The target was a DUF721 domain-containing protein from Spirochaetia.

Target sequence: MKDKKPRLCKEGEPLEGRKVLDFVLRSLDIRTDNPKAAIGFEWQKIIGNRLYPHVKIVEIKGTTLVLRADHPSWAQIALMQQKKILALITKKYPSLGIKSIQMLSS

Starting nanobody, numbered sequentially along the chain: QVQLVESGGGLVQAGGSLRLSCAASGSISNILLEGWYRQAPGKQRELVAAISRRGNIAYADSVKGRFTLSRDNAKNTVYLQMNSLKPEDTAVYYCNVRAFGQYWGQGTQVTVSS

Folding the sequences together gives this model.
Amino acid sequence: MKDKKPRLCKEGEPLEGRKVLDFVLRSLDIRTDNPKAAIGFEWQKIIGNRLYPHVKIVEIKGTTLVLRADHPSWAQIALMQQKKILALITKKYPSLGIKSIQMLSS
Amino acid sequence: QVQLVESGGGLVQAGGSLRLSCAASGSISNILLEGWYRQAPGKQRELVAAISRRGNIAYADSVKGRFTLSRDNAKNTVYLQMNSLKPEDTAVYYCNVRAFGQYWGQGTQVTVSS
């Protein structure tokens, strides 16, 4: 059967499961190989499981990746890893031209 | 922080119609998907309808032919026209925008009486 009903949310995932997301993207013919889309979908791998629920990408403004943390302490933890995060992004998505992070909180 | 605001829910008799609206309180960069989910008591949240930036639309099988999703780009608003409503459509309806991450509304109650 081509179109399997997805679980909207599975245990351990707060809003939407990976399988549900994949199903919706395929159903809507949404390409995820575009670097701007790909960085969003791969964000959990880049930022790490601990920070992922608390730090999200807001936008890419020129060469600056704009992030938002839901609490100042999570912002600080993310900034402590800034060099590691930028190195991963530059290696995997060089065409985005990201050179710096701007951190917003709350 | 950007918030999604739903409106248009309420109580309606079976066979009736409702139109839900969703507007964002600010701009969201890099939108990939906009749409509606619903959650009935004791059930998991399920997709109702979603539209891509290219205009492709997906509907849950249970609402195909009865619900129509549309977007007004000038008002930056997404609408869900719900016709031929059934008691099984009773749920809280949530607006959703997927960009770099997800944005959710607080939900609007739709109740369909038999």

All structures and effects on binding described here were computed, not measured.

The first mutant carried Leu32Phe in CDR1 of the binder, where leucine had rested against target Ala37 and Phe41. Our calculations indicated that the replacement strongly disfavored complex formation. No reliable binding pose emerged, possibly because the rigid ring did not fit the space that leucine had filled. The starting nanobody remained the template, meaning the best design so far and the basis of the next mutant.

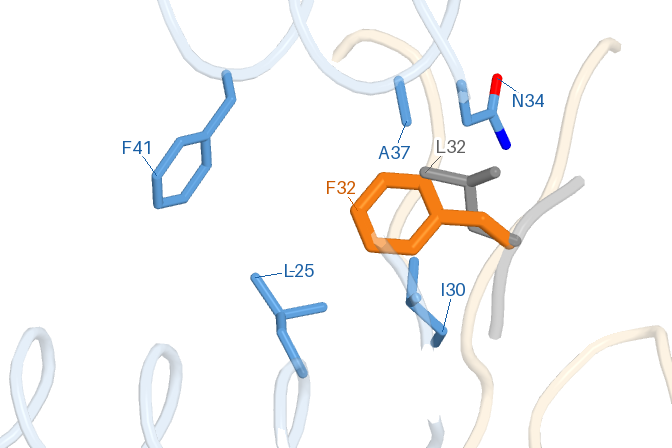
Leu32Phe near target Ala37 and Phe41, with the old side chain in gray, the new one in orange and target residues in blue. These views use one predicted model apiece and draw its polar contacts as dashes; a bond that most other predictions lack is treated as absent in the text.

Phe100Trp changed a CDR3 residue that lay among target Lys36, Ile39, Ile57, Val58, Glu59 and Ile60. This mutant was predicted to bind far less tightly than the template. It could not be placed on the target with confidence, which suggested that a site fitted closely around a phenyl ring had little room for the larger indole.

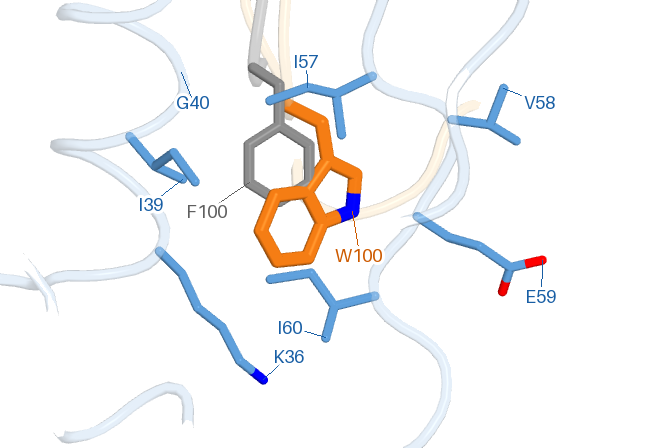
Phe100Trp among target Lys36, Ile39 and Ile57 to Ile60.

Tyr103Gly removed a CDR3 side chain that had no consistent contact with the target. In the predictions, the mutant underperformed the template by a wide margin and had no dependable pose. Direct contacts did not explain this, although exchanging an aromatic ring for flexible glycine may have loosened the base of the loop.

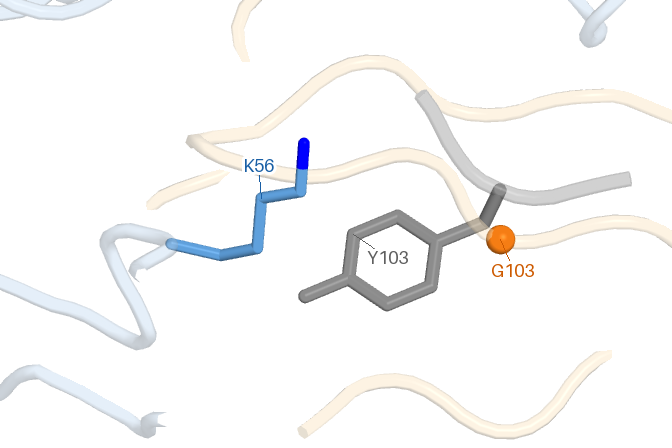
Tyr103Gly, shown with target Lys56.

In CDR2, Ser52Met lengthened a small residue that touched target Ile30. The modelled affinity trailed far behind that of the template. No convincing complex formed, perhaps because methionine was too long for a position already so close to the target surface.

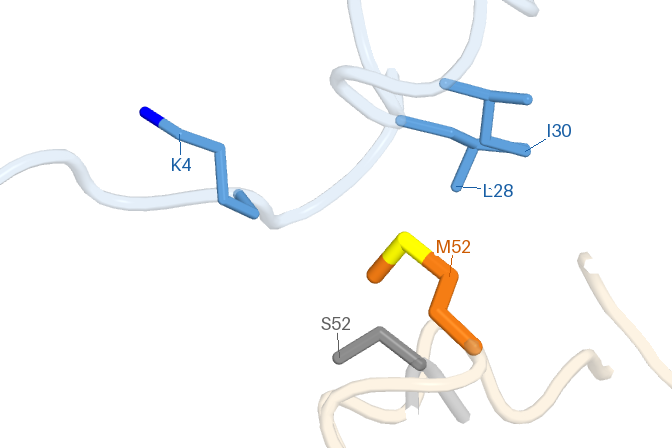
Ser52Met near target Leu28 and Ile30.

Ala58Val added two methyl groups to a CDR2 residue lying against target Leu28. With this replacement, the binder was expected to hold the target more tightly. Valine kept Leu28 and also reached Phe23 and Ser27 on the same target helix, while binder Arg45 picked up target Leu15. The compact, branched side chain probably covered this largely nonpolar helix face more fully. The mutant became the template.

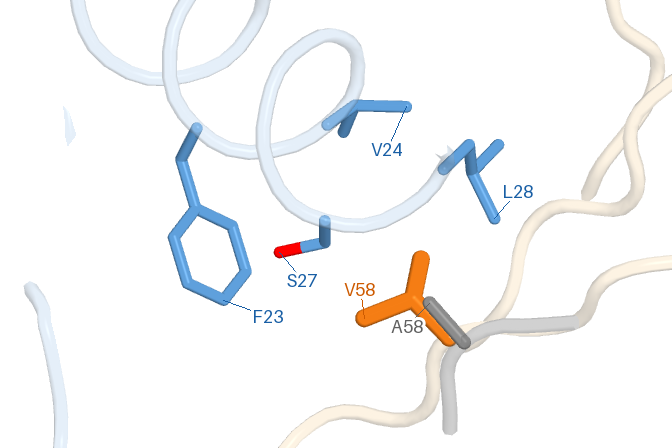
Ala58Val beside target Phe23, Val24, Ser27 and Leu28.

Phe100Tyr put a hydroxyl on the CDR3 ring seated against target Lys36, Ile39 and Ile57 through Ile60. The calculations indicated that this disfavored complex formation. Tyrosine kept all of those neighbors except Ile39. Elsewhere, binder Tyr37 lost target Glu16, and binder Arg45 and Trp104 lost target Leu15. A polar tip was probably unwelcome among the target's aliphatic side chains, and the binder kept Phe100.

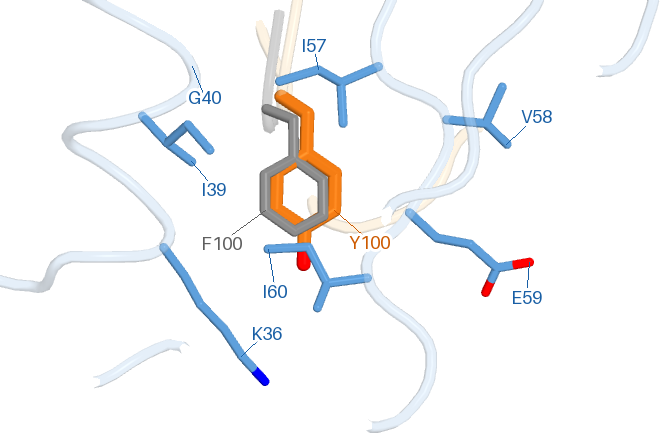
Phe100Tyr surrounded by target Lys36, Ile39 and Ile57 to Ile60.

Leu32Phe was tried again, now on the Val58 template, in which the leucine contacted target Phe41. The mutant was predicted to bind less tightly than that template. This time the binder settled in a shifted pose, with the ring against target Asn34, Lys36 and Ala37. Binder Asn30 gained a hydrogen bond to the backbone of target Ile60, and binder Arg54 a salt bridge with target Asp33. However, binder Ser52 left target Ile30, and binder Phe100 left target Ile39 and Val58. The new polar links apparently did not make up for the disturbed packing.

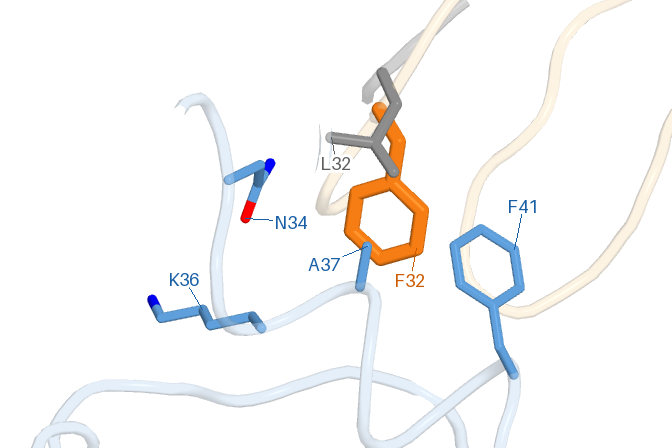
Leu32Phe with target Asn34, Lys36, Ala37 and Phe41.

Tyr103Asp placed a negative charge at a CDR3 position that only grazed target Lys56 in this template. Its computed standing was far below the template's, and no trustworthy pose was found. Since glycine and aspartate both fared badly, the tyrosine may have mattered for supporting the binder's own loop.

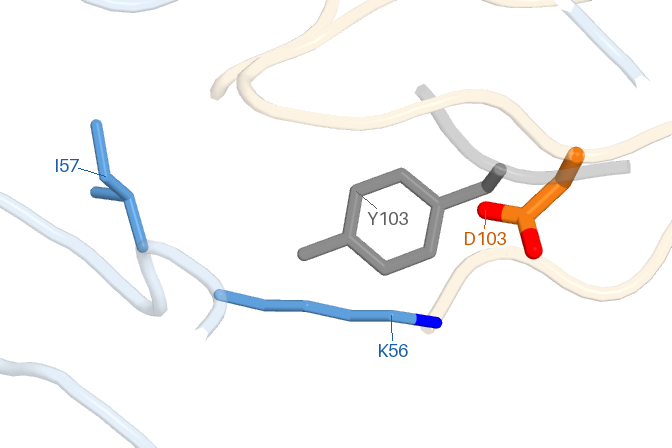
Tyr103Asp near target Lys56 and Ile57.

Asn96Gln extended by one methylene a CDR3 residue that had no stable contact with the target. The predicted affinity exceeded that of the template. Glutamine formed a hydrogen bond with target Glu16, presumably because the extra length brought its amide within reach. Binder Asn56 also came to rest on target Leu28 and hydrogen-bonded to its backbone. Gln96 was carried forward alongside Val58.

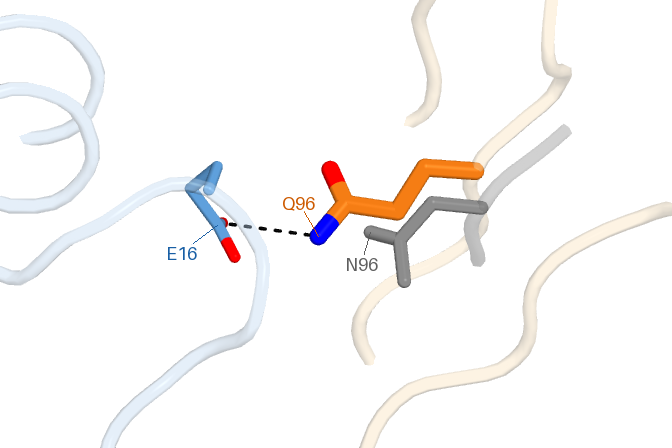
Asn96Gln and target Glu16.

Gly101Gln added a side chain in CDR3 where glycine had made no lasting contact with the target. On this binder, the replacement was modelled as tightening binding. Glutamine lay against target Lys56 and hydrogen-bonded to the backbone of target Ile57. This attachment to the target strand seemed to outweigh two lost contacts, those of binder Tyr37 with target Val20 and binder Phe100 with target Val58. Gln101 joined the template.

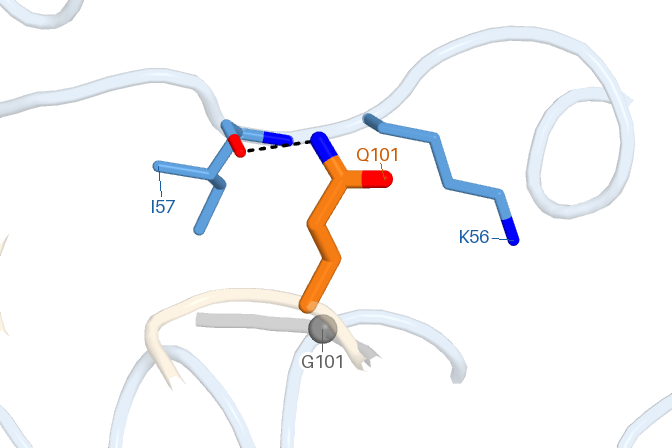
Gly101Gln beside target Lys56 and Ile57.

Ser29Ile replaced a CDR1 serine that sat against target Glu59. Our calculations indicated that complex formation became less favorable. Isoleucine touched the same glutamate and nothing new, while neighboring binder Asn30 lost target Lys36. A bulky nonpolar group was probably a poorer partner for this charged patch, and serine stayed.

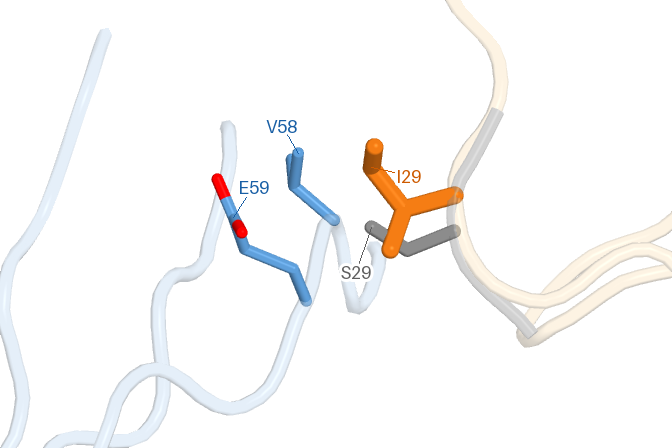
Ser29Ile near target Val58 and Glu59.

Ile57Tyr altered a residue in the binder's CDR2 that only brushed target Leu28. The mutant was expected to bind about as tightly as the template, which was retained. Tyrosine made the same marginal contact, so its ring apparently found no additional surface to cover.

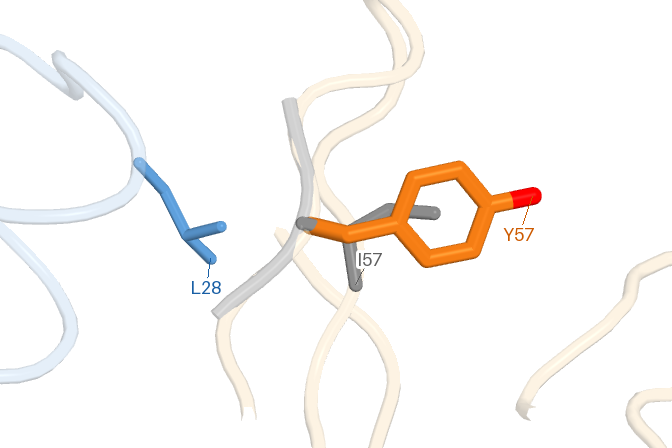
Binder Ile57Tyr with target Leu28.

Arg98Tyr changed a CDR3 arginine that formed a salt bridge with target Glu16 and leaned on target Leu21 and Phe41. The mutant underperformed the template in the predictions. Tyrosine contacted target Leu21 and Leu25, the salt bridge disappeared, and the pose moved. Binder Leu33 gained target Leu25 and binder Phe100 regained target Val58, but binder Leu32, Tyr37 and Val58 lost target Phe41, Glu16 and Phe23, respectively. Arginine likely suited the site because it offered both a long stem for packing and a positive tip.

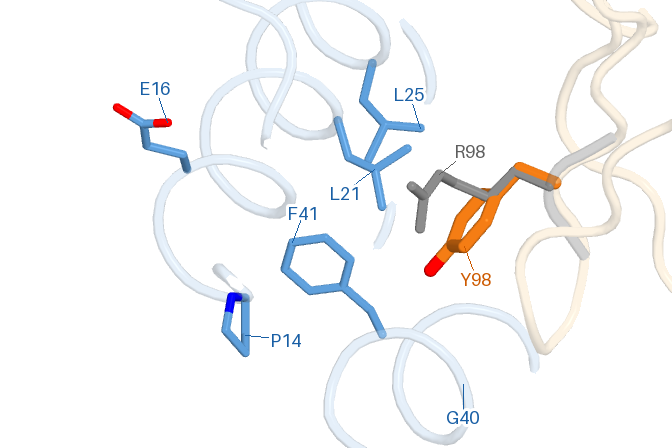
Arg98Tyr among target Glu16, Leu21, Leu25 and Phe41.

Ile57Arg introduced a positive charge at the CDR2 position on the fringe of target Leu28. The computed affinity roughly equaled that of the template, and isoleucine was kept. Arginine also made only glancing contact with that leucine. Similar results for aliphatic, aromatic and charged residues suggested that this side chain contributed little to the interface.

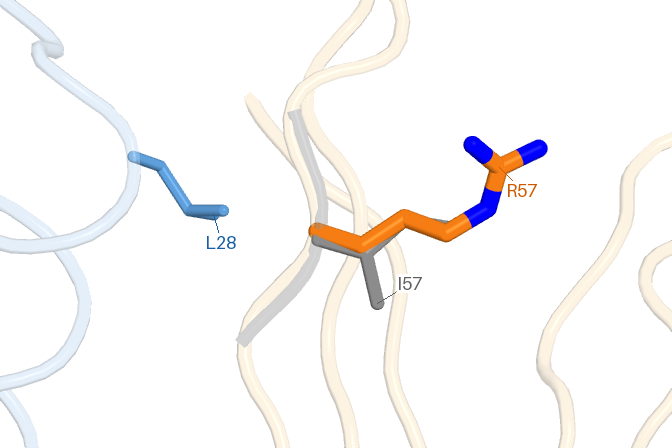
Binder Ile57Arg with target Leu28.

Gln101Arg exchanged the CDR3 glutamine that touched target Lys56 and bonded to the backbone of target Ile57. With arginine there, the binder was predicted to hold the target more loosely. The lysine contact persisted but the hydrogen bond was lost, although binder Gln102 gained hydrogen bonds to the backbone of target Glu13 and Leu15. The missing bond to the strand, perhaps together with repulsion from the lysine, was the likely cost.

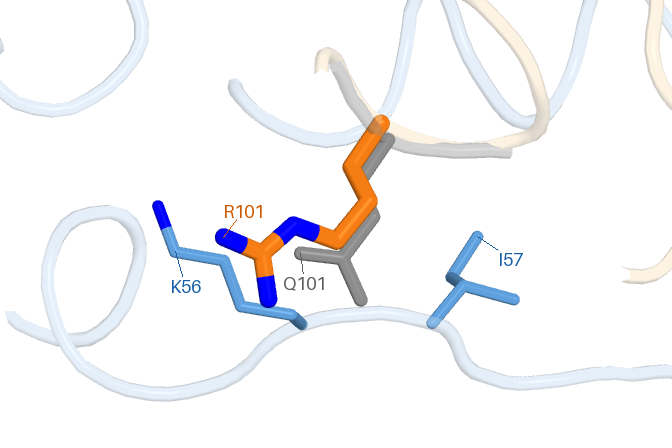
Gln101Arg beside target Lys56 and Ile57.

Gln101His put an imidazole ring in place of the same glutamine, next to target Lys56 and Ile57. Our calculations indicated that the replacement was about neutral toward complex formation. Histidine preserved the backbone hydrogen bond and contacted target Trp43, Lys56 and Ile57, while binder Phe100 gained target Gly40. The hydrogen bond thus seemed to matter more than extra packing, and the template kept glutamine.

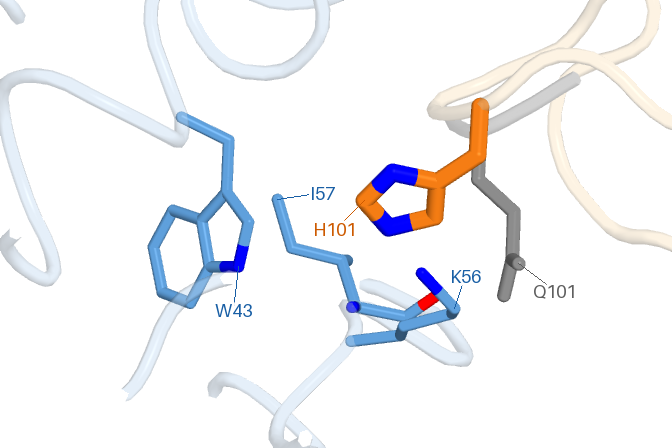
Gln101His with target Trp43, Lys56 and Ile57.

The best design overall combined Ala58Val, Asn96Gln and Gly101Gln. It was predicted to bind far better than the starting nanobody, and its interface was modelled with confidence.

Final sequence: QVQLVESGGGLVQAGGSLRLSCAASGSISNILLEGWYRQAPGKQRELVAAISRRGNIVYADSVKGRFTLSRDNAKNTVYLQMNSLKPEDTAVYYCQVRAFQQYWGQGTQVTVSS

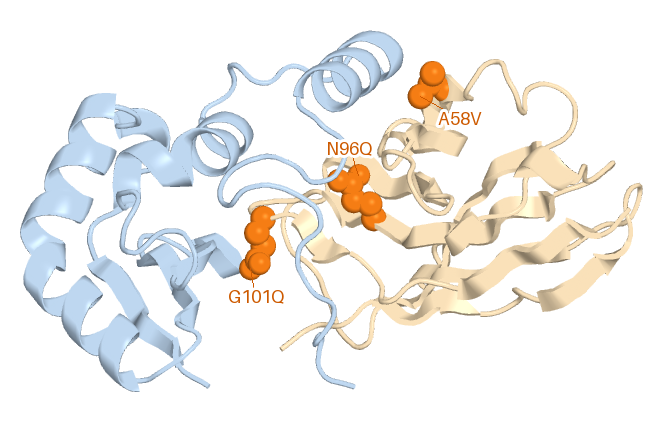
The final complex, with the target in pale blue, the binder in pale orange and the side chains of binder Val58, Gln96 and Gln101 as orange spheres.

Against this target, the predictions favored closely fitted nonpolar side chains supported by a few well-placed polar ones. Binder position 100 called for a plain phenyl ring against target Ile39, Ile57 and Ile60, and position 32 for leucine against target Ala37 and Phe41. The target stretch from Phe23 to Ile30 was covered by binder Leu33, Leu47 and Asn56, a small residue at 52 and a branched one at 58. On the polar side, the predictions favored binder Arg98 and Gln96 facing target Glu16, serine at 29, and glutamine or histidine at 101 to bond with the backbone of target Ile57. Binder position 57 tolerated varied chemistry. The changes to avoid in the binder were added bulk at 29, 32, 52 or 100, a hydroxyl on the ring at 100, arginine at 101, and the loss of Arg98 or Tyr103, even though the latter hardly met the target.